# Reshaping a minibinder against an IrrE-like protein

The target is an IrrE N-terminal-like domain-containing protein from Eubacteriales, possibly a single domain of it.

Target sequence: MTTVNILGTEYKVIREPFADADTDGYCDYTSREIRIRDDNVNEVGDFDELMRKQLRHEIIHAFLAESGLQANFEHYKQFGHEETIIDWIAIQFPKMIKAFQSVNAI

Starting design, an 84-residue minibinder: GKSPELTPEEKKAIAAFFPALKDFFEEEGEENRDENGIKAIKKILYKAMLAILEGRGFDVSPFLAFDSDDLDEFQEAIEELLNQ

Backbone model:
Amino acid sequence: MTTVNILGTEYKVIREPFADADTDGYCDYTSREIRIRDDNVNEVGDFDELMRKQLRHEIIHAFLAESGLQANFEHYKQFGHEETIIDWIAIQFPKMIKAFQSVNAI
Amino acid sequence: GKSPELTPEEKKAIAAFFPALKDFFEEEGEENRDENGIKAIKKILYKAMLAILEGRGFDVSPFLAFDSDDLDEFQEAIEELLNQ
């Protein structure tokens, strides 16, 4: 079983075929699941790298959810004031890197 | 001052982090933002990466001349710096 720790909350990483050819992954923060496409229906030349990119994308969603910035967007239609987002990125950088490394997304 | 010594793993992490953020926020901008929102996101990414590099001890003055609206040039410069 593959999991990734997002600010103290464990998310399950699930690889599966997707019916929608235009969707490569998604993050469901209510069920704490990250789902990544595992079928190369679009015949991408470096599918493994595309899926690593997608996994990084979904981990960032999980960080936004677990840090509270997703809720801020839902209330104010922005993740935060410019300086807040800059500082958030700089603060989360080492934690996001550890999360990426733990699931070989980098 | 002298540039900090970074391990190969630290260099790899910094080099991978900016494209991950750029990819994420560019996709969000295309789906959920108008042109001004996209420009604001690009400025945020530029400033955040400068803060990370500066916090790691890099001299960021060579990067201050870059156009914050063209993140591809900035990304290439970061990759060149880290491959030295």
């Amino acid at each position: 079983m593959t999991t990734v720790n997002i600010l103290g909350t464990e998310y399950k990483v699930i690889r599966e075929p997707f019916a929608d050819a235009d969707t490569d992954g998604y993050c469901d923060y209510t069920s704490r699941e990250i789902r990544i496409r595992d079928d190369n229906v679009n015949e991408v030349g470096d599918f493994d790298e595309l899926m690593r990119k997608q996994l990084r994308h979904e981990i960032i969603h999980a960080f936004l959810a677990e840090s509270g910035l997703q809720a801020n967007f839902e209330h104010y239609k922005q993740f935060g004031h410019e300086e807040t987002i800059i500082d958030w990125i700089a603060i989360q950088f080492p934690k996001m890197i550890k999360a990426f490394q733990s699931v070989n997304a980098i | 001052g002298k540039s900090p010594e970074l391990t190969p793993e630290e260099k790899k992490a910094i080099a991978a982090f900016f494209p991950a953020l750029k990819d994420f926020f560019e996709e969000e901008g295309e789906e959920n933002r108008d042109e001004n929102g996209i420009k604001a996101i690009k400025k945020i990414l530029y400033k955040a990466m400068l803060a990370i590099l500066e916090g790691r001890g890099f001299d960021v003055s060579p990067f201050l001349a870059f156009d914050s609206d063209d993140l591809d040039e900035f990304q290439e410069a970061i990759e060149e710096l880290l491959n030295q």

The binder rests two helices on a mostly helical surface. On its first helix, Ala13, Ile14, Phe17 and Leu21 cover a hydrophobic strip formed by the target's Ile89, Phe93, Met96 and Ile97, while Phe24, Glu27 and Glu28 gather around target His57 and His61. On its second, Ile44, Ala48 and Ile52 follow the target helix from Glu82 to Phe93, and Lys43 and Lys47 form salt bridges with target Glu82.

Structures and binding changes alike are computed here, not measured in the lab. Each candidate is made from the best design so far, the working design, and compared with it. All mutations are in the binder.

## Candidate 1: A13I, F17L, R33Y, I52L

Ala13, Phe17 and Ile52 lie along the target's hydrophobic strip, while Arg33, in a loop, has no steady partner. The combination is predicted to reduce affinity sharply. The binder cannot be placed reliably, so no contact explains the loss.

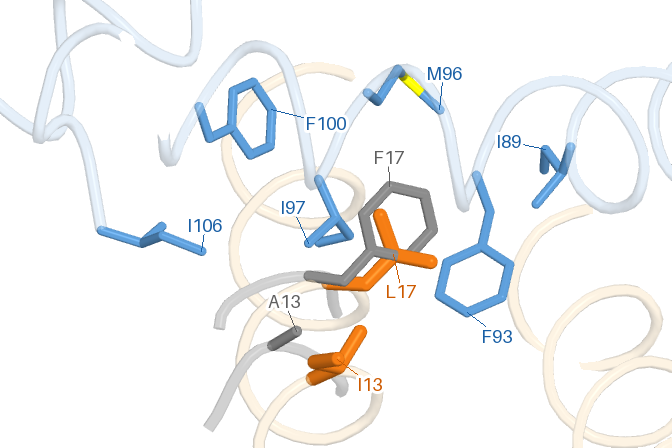
F17L and A13I near target Ile89, Phe93 and Ile97, with old side chains gray, new ones orange and target residues blue. The close-ups each come from a single predicted structure, whose polar contacts are dashed; some don't hold up in repeat predictions, and the text doesn't count them.

## Candidate 2: A13I, F24W, K47F

Ala13 touches target Ile97, Phe24 nestles among target His57, Ile60, His61 and Leu64, and Lys47 pairs with target Glu82. These mutations greatly weaken the predicted association, leaving no dependable pose. Tryptophan may be too large for its site, and phenylalanine cannot form a salt bridge, but neither effect is isolated.

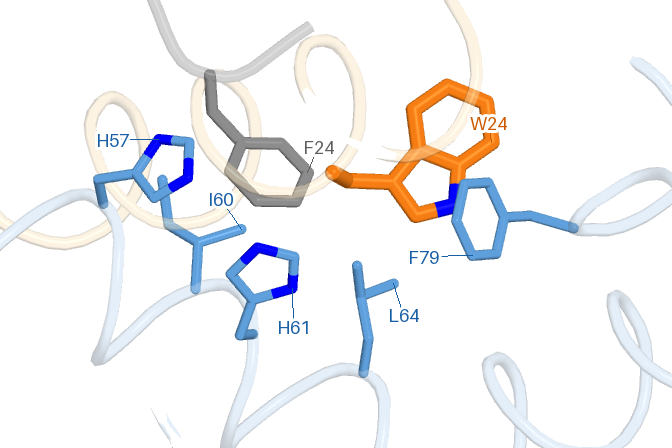
F24W, laid onto the earlier pose, among target His57, Ile60, His61 and Leu64.

## Candidate 3: I52Q

Ile52, on the second helix, rests against target Ala90 and Phe93. With glutamine there, the complex is expected to form less readily. Gln52 keeps only Phe93, and binder Ile14 and Ala48 lose target Phe93 and Ile86, respectively. A polar amide probably suits this greasy patch poorly.

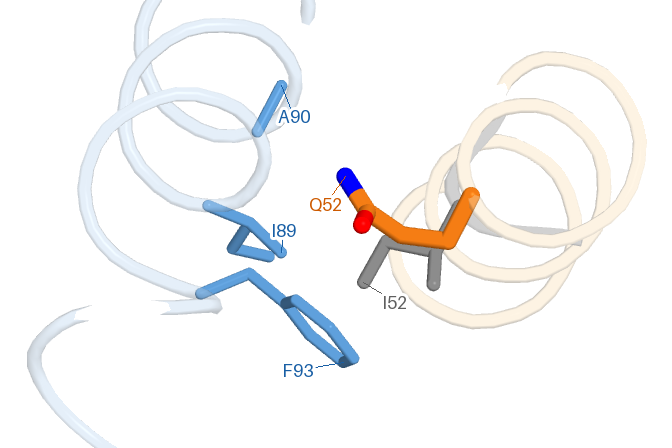
I52Q beside target Ile89, Ala90 and Phe93.

## Candidate 4: F25L, R33L, K47E

Phe25 grazes target Phe79 and Ile89, Arg33 has no lasting contact, and Lys47 lies over target Ile86 while pairing with Glu82. Predicted binding is far worse, with no trustworthy placement. Charge reversal beside the target's glutamate is a plausible cause, though the other mutations may contribute.

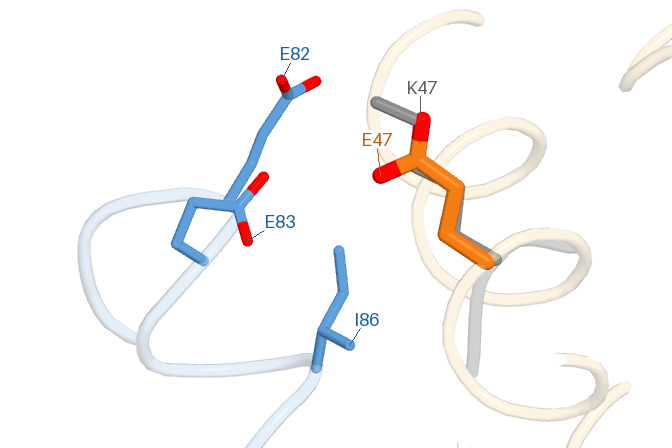
K47E near target Glu82, Glu83 and Ile86.

## Candidate 5: D23K, R33M, L45E, A48M

Asp23 meets target Lys53, and Ala48 sits against target Ile86 and Ile89. Neither Arg33 nor Leu45 holds a steady contact. The modelled complex is much looser and its geometry uncertain. Lysine facing lysine, or methionine crowding an alanine's space, could each do harm.

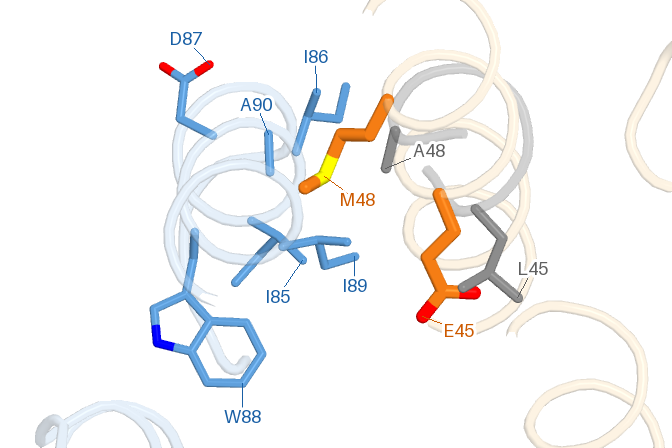
A48M and L45E, laid onto the earlier pose, near target Ile86 and Ile89.

## Candidate 6: A13E, F17M, E28P, I52V

Ala13, Phe17 and Ile52 cover the hydrophobic strip, and Glu28 hydrogen-bonds to target His61. With these mutations, the target is predicted to be engaged far less well, and no clear pose emerges. Proline may disturb the first helix, while Glu13 would bring charge to a nonpolar surface.

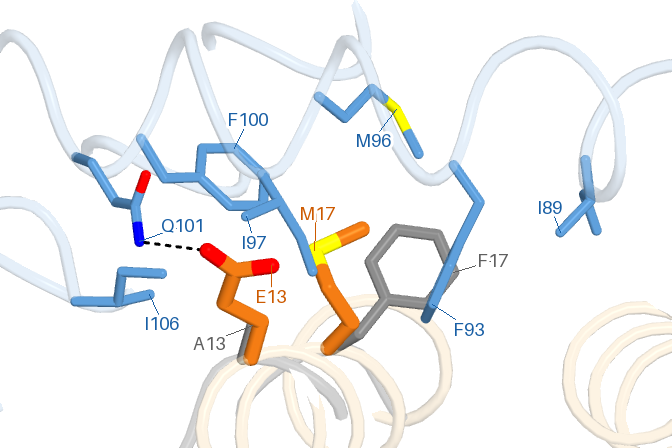
F17M and A13E near target Phe93, Met96 and Ile97.

## Candidate 7: I14Y

Ile14, early in the first helix, leans on target Phe93. Tyrosine here is predicted to enhance affinity, and I14Y enters the working design. Tyr14 has the same partner, so the contacts alone do not explain the gain, though one aromatic ring may sit better against another.

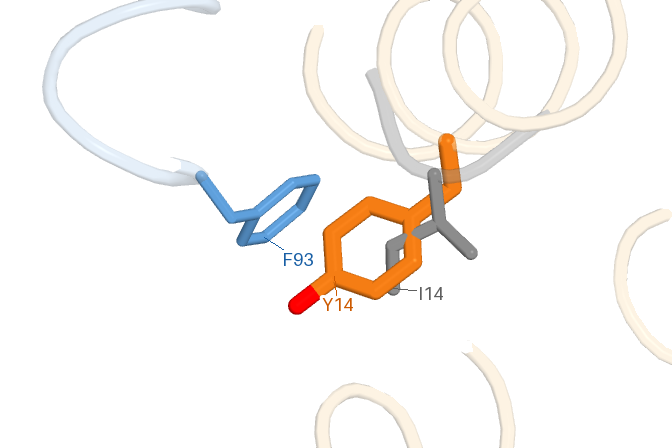
I14Y beside target Phe93.

## Candidate 8: A13M, Y14F, D23Y, F24H

Ala13, Tyr14 and Asp23 touch target Ile97, Phe93 and Lys53, respectively, and Phe24 fills the site around target Ile60. The computed association weakens greatly, without a reliable pose. Histidine may be too polar to replace Phe24, although the mutations cannot be judged separately.

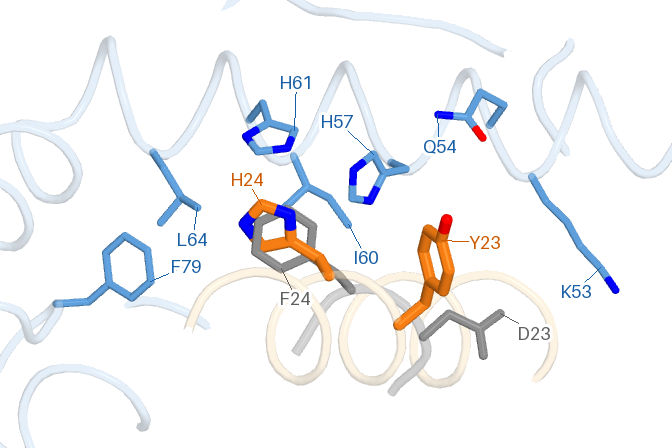
F24H and D23Y near target Lys53, His57, Ile60 and His61.

## Candidate 9: D23L, F24V, E27I, E28I

This stretch of the first helix faces the target from Lys53 to Leu64, with Glu27 against target His57 and Glu28 bonded to target His61. The mutated complex is expected to form far less readily. Its arrangement is unresolved, but losing both the ring and the polar groups probably spoils the match to this mixed surface.

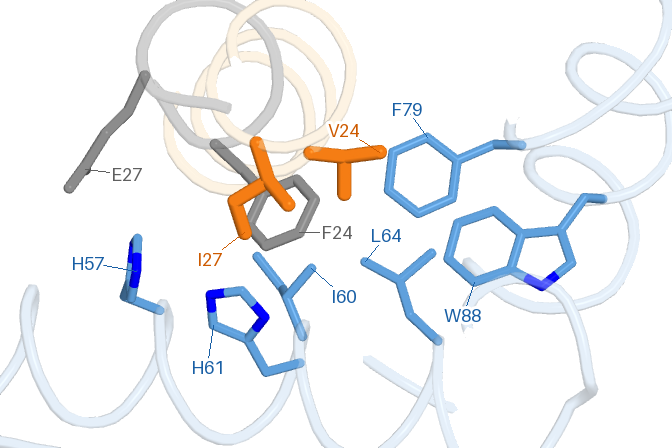
F24V and E27I near target His57, Ile60 and His61.

## Candidate 10: L21F, D23E, F24N, A48L

Leu21 and Ala48 share target Ile89, Asp23 meets target Lys53, and Phe24 lies beside the target's histidines. Binding is predicted to be far poorer, and the binder finds no convincing position. Added bulk around Ile89 and the missing Phe24 ring are both possible causes.

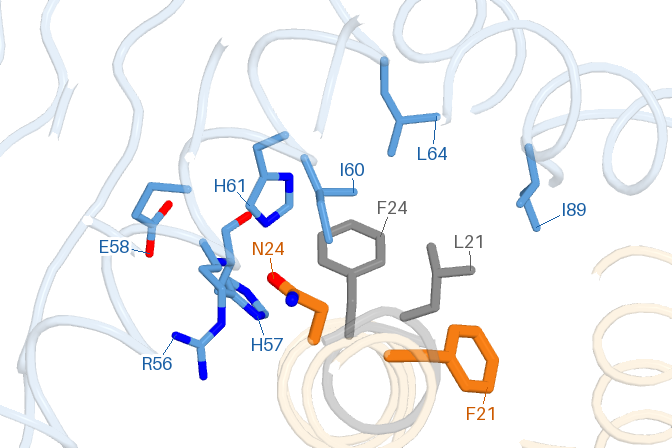
F24N and L21F, laid onto the earlier pose, near target His57, Ile60 and Ile89.

## Candidate 11: A13L

Ala13 presents its methyl group to target Ile97. With leucine, the modelled complex is looser. Leu13 also reaches target Gln101 and Ile106, yet binder Phe17 loses target Ile89. The larger side chain may prop the helix away from a more valuable contact.

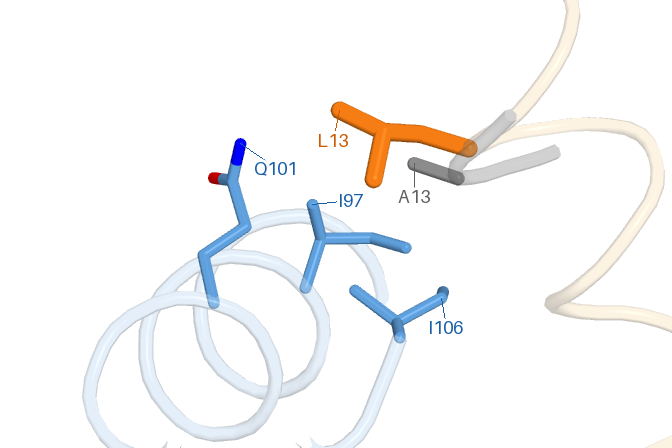
A13L beside target Ile97, Gln101 and Ile106.

## Candidate 12: A20I, G29A, N32R, N36E

Ala20 touches target Arg56. Gly29, Asn32 and Asn36, around the turn between the helices, have no steady partners. With these mutations, predicted engagement is far better, and all four join the working design.

Ile20 contacts target Arg56 and Phe100. Ala29 meets target Phe79, Glu36 meets target Gln78, and Arg32 lies against target Phe73 and hydrogen-bonds to its backbone. Binder Phe24 and Phe25 also gain that ring, while Tyr14 loses target Phe93 and Ala16 loses target Ile106. Extending the interface toward the target's loop probably helps, but no single mutation can take the credit.

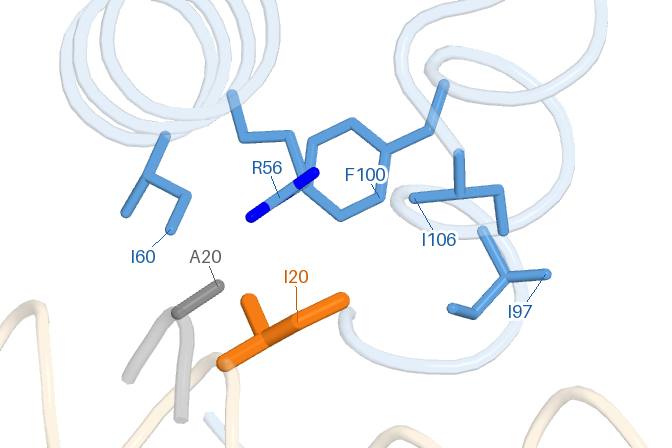
A20I near target Arg56, Ile60 and Phe100.

## Candidate 13: F17Y, F25M, I41R

Phe17 covers target Ile89 and Phe93, Phe25 now sits among target Phe73, Phe79, Ile85 and Ile89, and Ile41 touches target Phe79. The set is predicted to cut affinity severely, with no credible pose. A hydroxyl and a charge may be costly to bury here, and methionine gives up a ring.

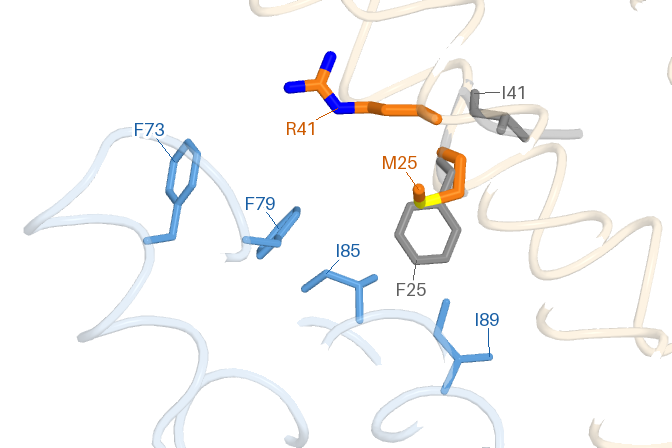
F25M and I41R near target Phe73, Phe79, Ile85 and Ile89.

## Candidate 14: A13M, F25Y, E28Q

Ala13 meets target Ile97, Phe25 occupies its hydrophobic cluster, and Glu28 hydrogen-bonds to target His57 and His61. The modelled association is much weaker, and the placement unreliable. Bulk at binder position 13 is suspect, given A13L, though the other changes may also matter.

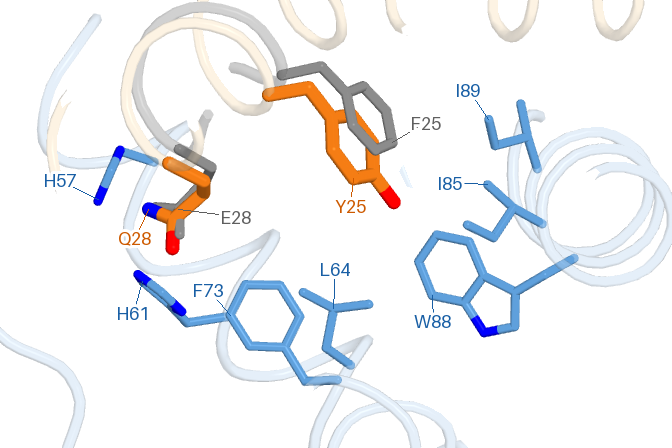
F25Y and E28Q near target His57, His61, Phe73 and Ile89.

## Candidate 15: D34E

Asp34, in the binder's loop, touches target Lys77 and hydrogen-bonds to the backbone of target Gln78. With glutamate, the complex is expected to form about as readily, and the working design keeps aspartate. Glu34 preserves both interactions and also rests on Gln78, suggesting that either length of acid fits.

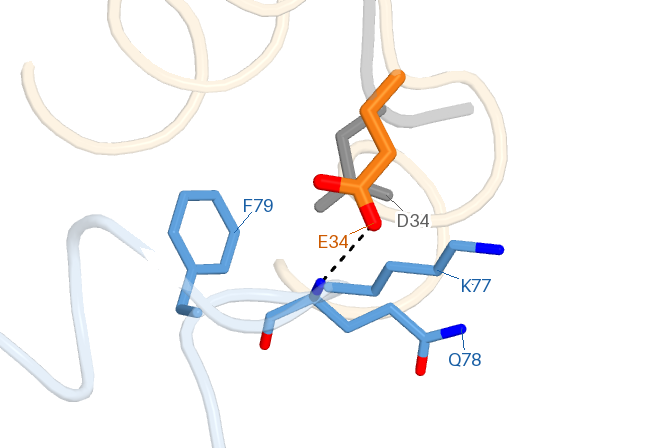
D34E beside target Lys77, Gln78 and Phe79.

## Candidate 16: I41T, K43Y, L45I

On the second helix, Ile41 contacts target Phe79, Lys43 pairs with target Glu82, and Leu45 brushes target Ile89. Computed binding is far worse. The binder shifts, Thr41 and Ile45 make no steady contact, and Tyr43 touches Glu82 without a salt bridge. Losing that charge pair along with hydrophobic contact may unseat the helix.

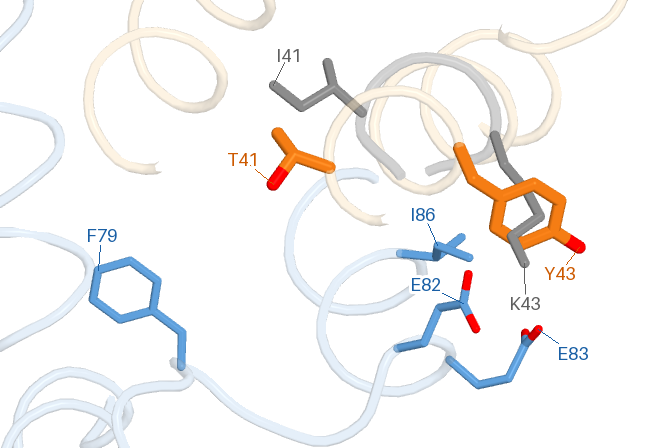
K43Y and I41T near target Phe79, Glu82 and Ile86.

## Candidate 17: F25L, D34E, K43Y, I44P

Phe25 and Ile44 both contact target Phe79 and Ile85, Asp34 holds the target's loop, and Lys43 pairs with target Glu82. The predicted complex is far looser, with no settled pose. Since D34E alone is neutral, suspicion falls on the others, especially a proline within the second helix.

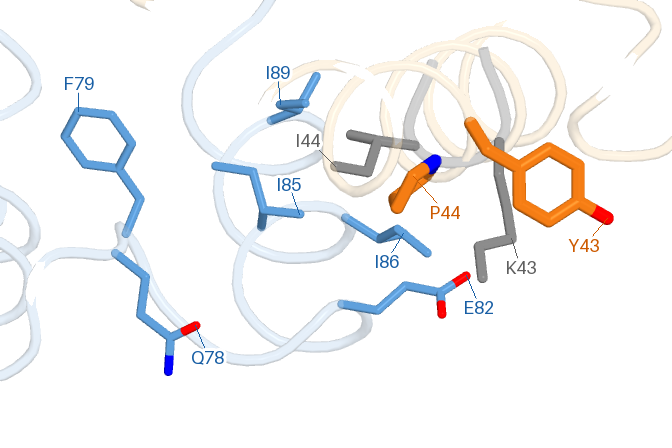
I44P and K43Y near target Phe79, Glu82, Ile85 and Ile86.

## Candidate 18: G37A, I41A, D69Q

Gly37 skims target Gln78 and Phe79, Ile41 rests on that same Phe79, and Asp69, in a loop, has no steady contact. The target is predicted to be engaged better, and all three mutations are carried forward.

Both alanines touch Phe79, Gln69 remains without a partner, and binder Arg32 gains hydrogen bonds to the backbone of target Tyr76 and Lys77, although Asp23 loses a salt bridge to target Lys53. Ala37 may steady the helix and Ala41 may let the target's loop settle closer, but neither is tested alone.

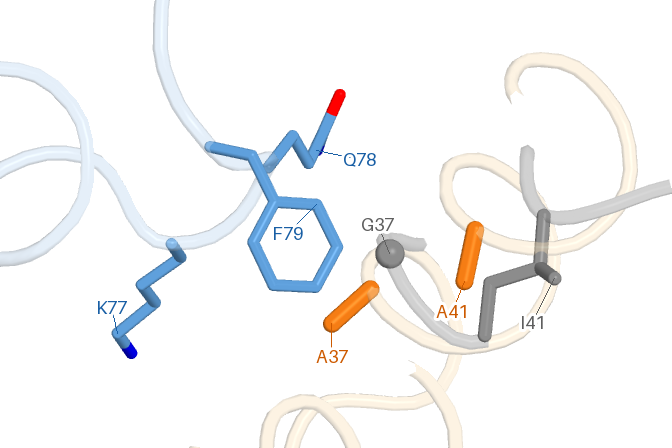
G37A and I41A beside target Lys77, Gln78 and Phe79.

## Candidate 19: K47I

Lys47 lies on target Ile86 and forms a salt bridge with target Glu82. Isoleucine is predicted to reduce affinity, so lysine stays. Ile47 keeps the hydrophobic contact but loses the charge pair, and contacts along the first helix rearrange. Lysine probably suits this spot by offering both a greasy stem and a charged tip.

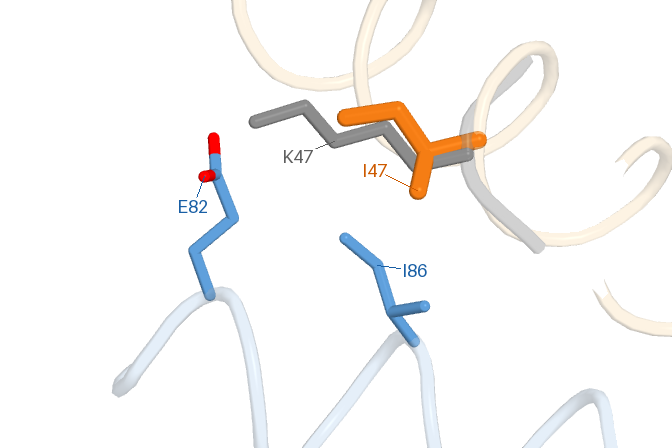
K47I beside target Glu82 and Ile86.

## The final design

Candidate 18 is the best overall and is predicted to bind far better than the start. It carries I14Y, A20I, G29A, N32R, N36E, G37A, I41A and D69Q.

Final sequence: GKSPELTPEEKKAYAAFFPILKDFFEEEAEERRDEEAIKAAKKILYKAMLAILEGRGFDVSPFLAFDSQDLDEFQEAIEELLNQ

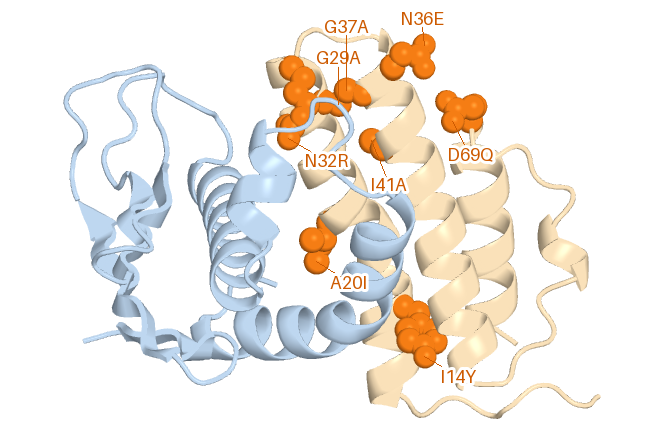
The final complex, with the target pale blue, the binder pale orange and side chains that differ from the start as orange spheres.

## What this target wants from a binder

The predictions favor a hydrophobic core presented by two helices. Binder Phe17 and Leu21 cover target Phe93, Ile20 reaches target Phe100, Phe24 and Phe25 share target Phe73, and Ile44, Ala48 and Ile52 follow the target from Ile85 to Ala90. Tyrosine is favored over isoleucine at binder position 14, though its contact does not persist.

Around that core, they favor matched polar groups: binder Glu27 and Glu28 toward target Lys53, His57 and His61, and Lys43 and Lys47 toward target Glu82. The largest gain accompanies new contacts with the target's Phe73 to Phe79 segment, where the final binder offers Arg32 to the backbone and small alanines at positions 37, 40 and 41 to Phe79.

Single mutations argue against enlarging Ala13, making Ile52 polar or removing the charge of Lys47. The predictions also disfavor helix prolines and replacements of Phe17, Phe24 or Phe25, but that evidence comes only from combined mutations.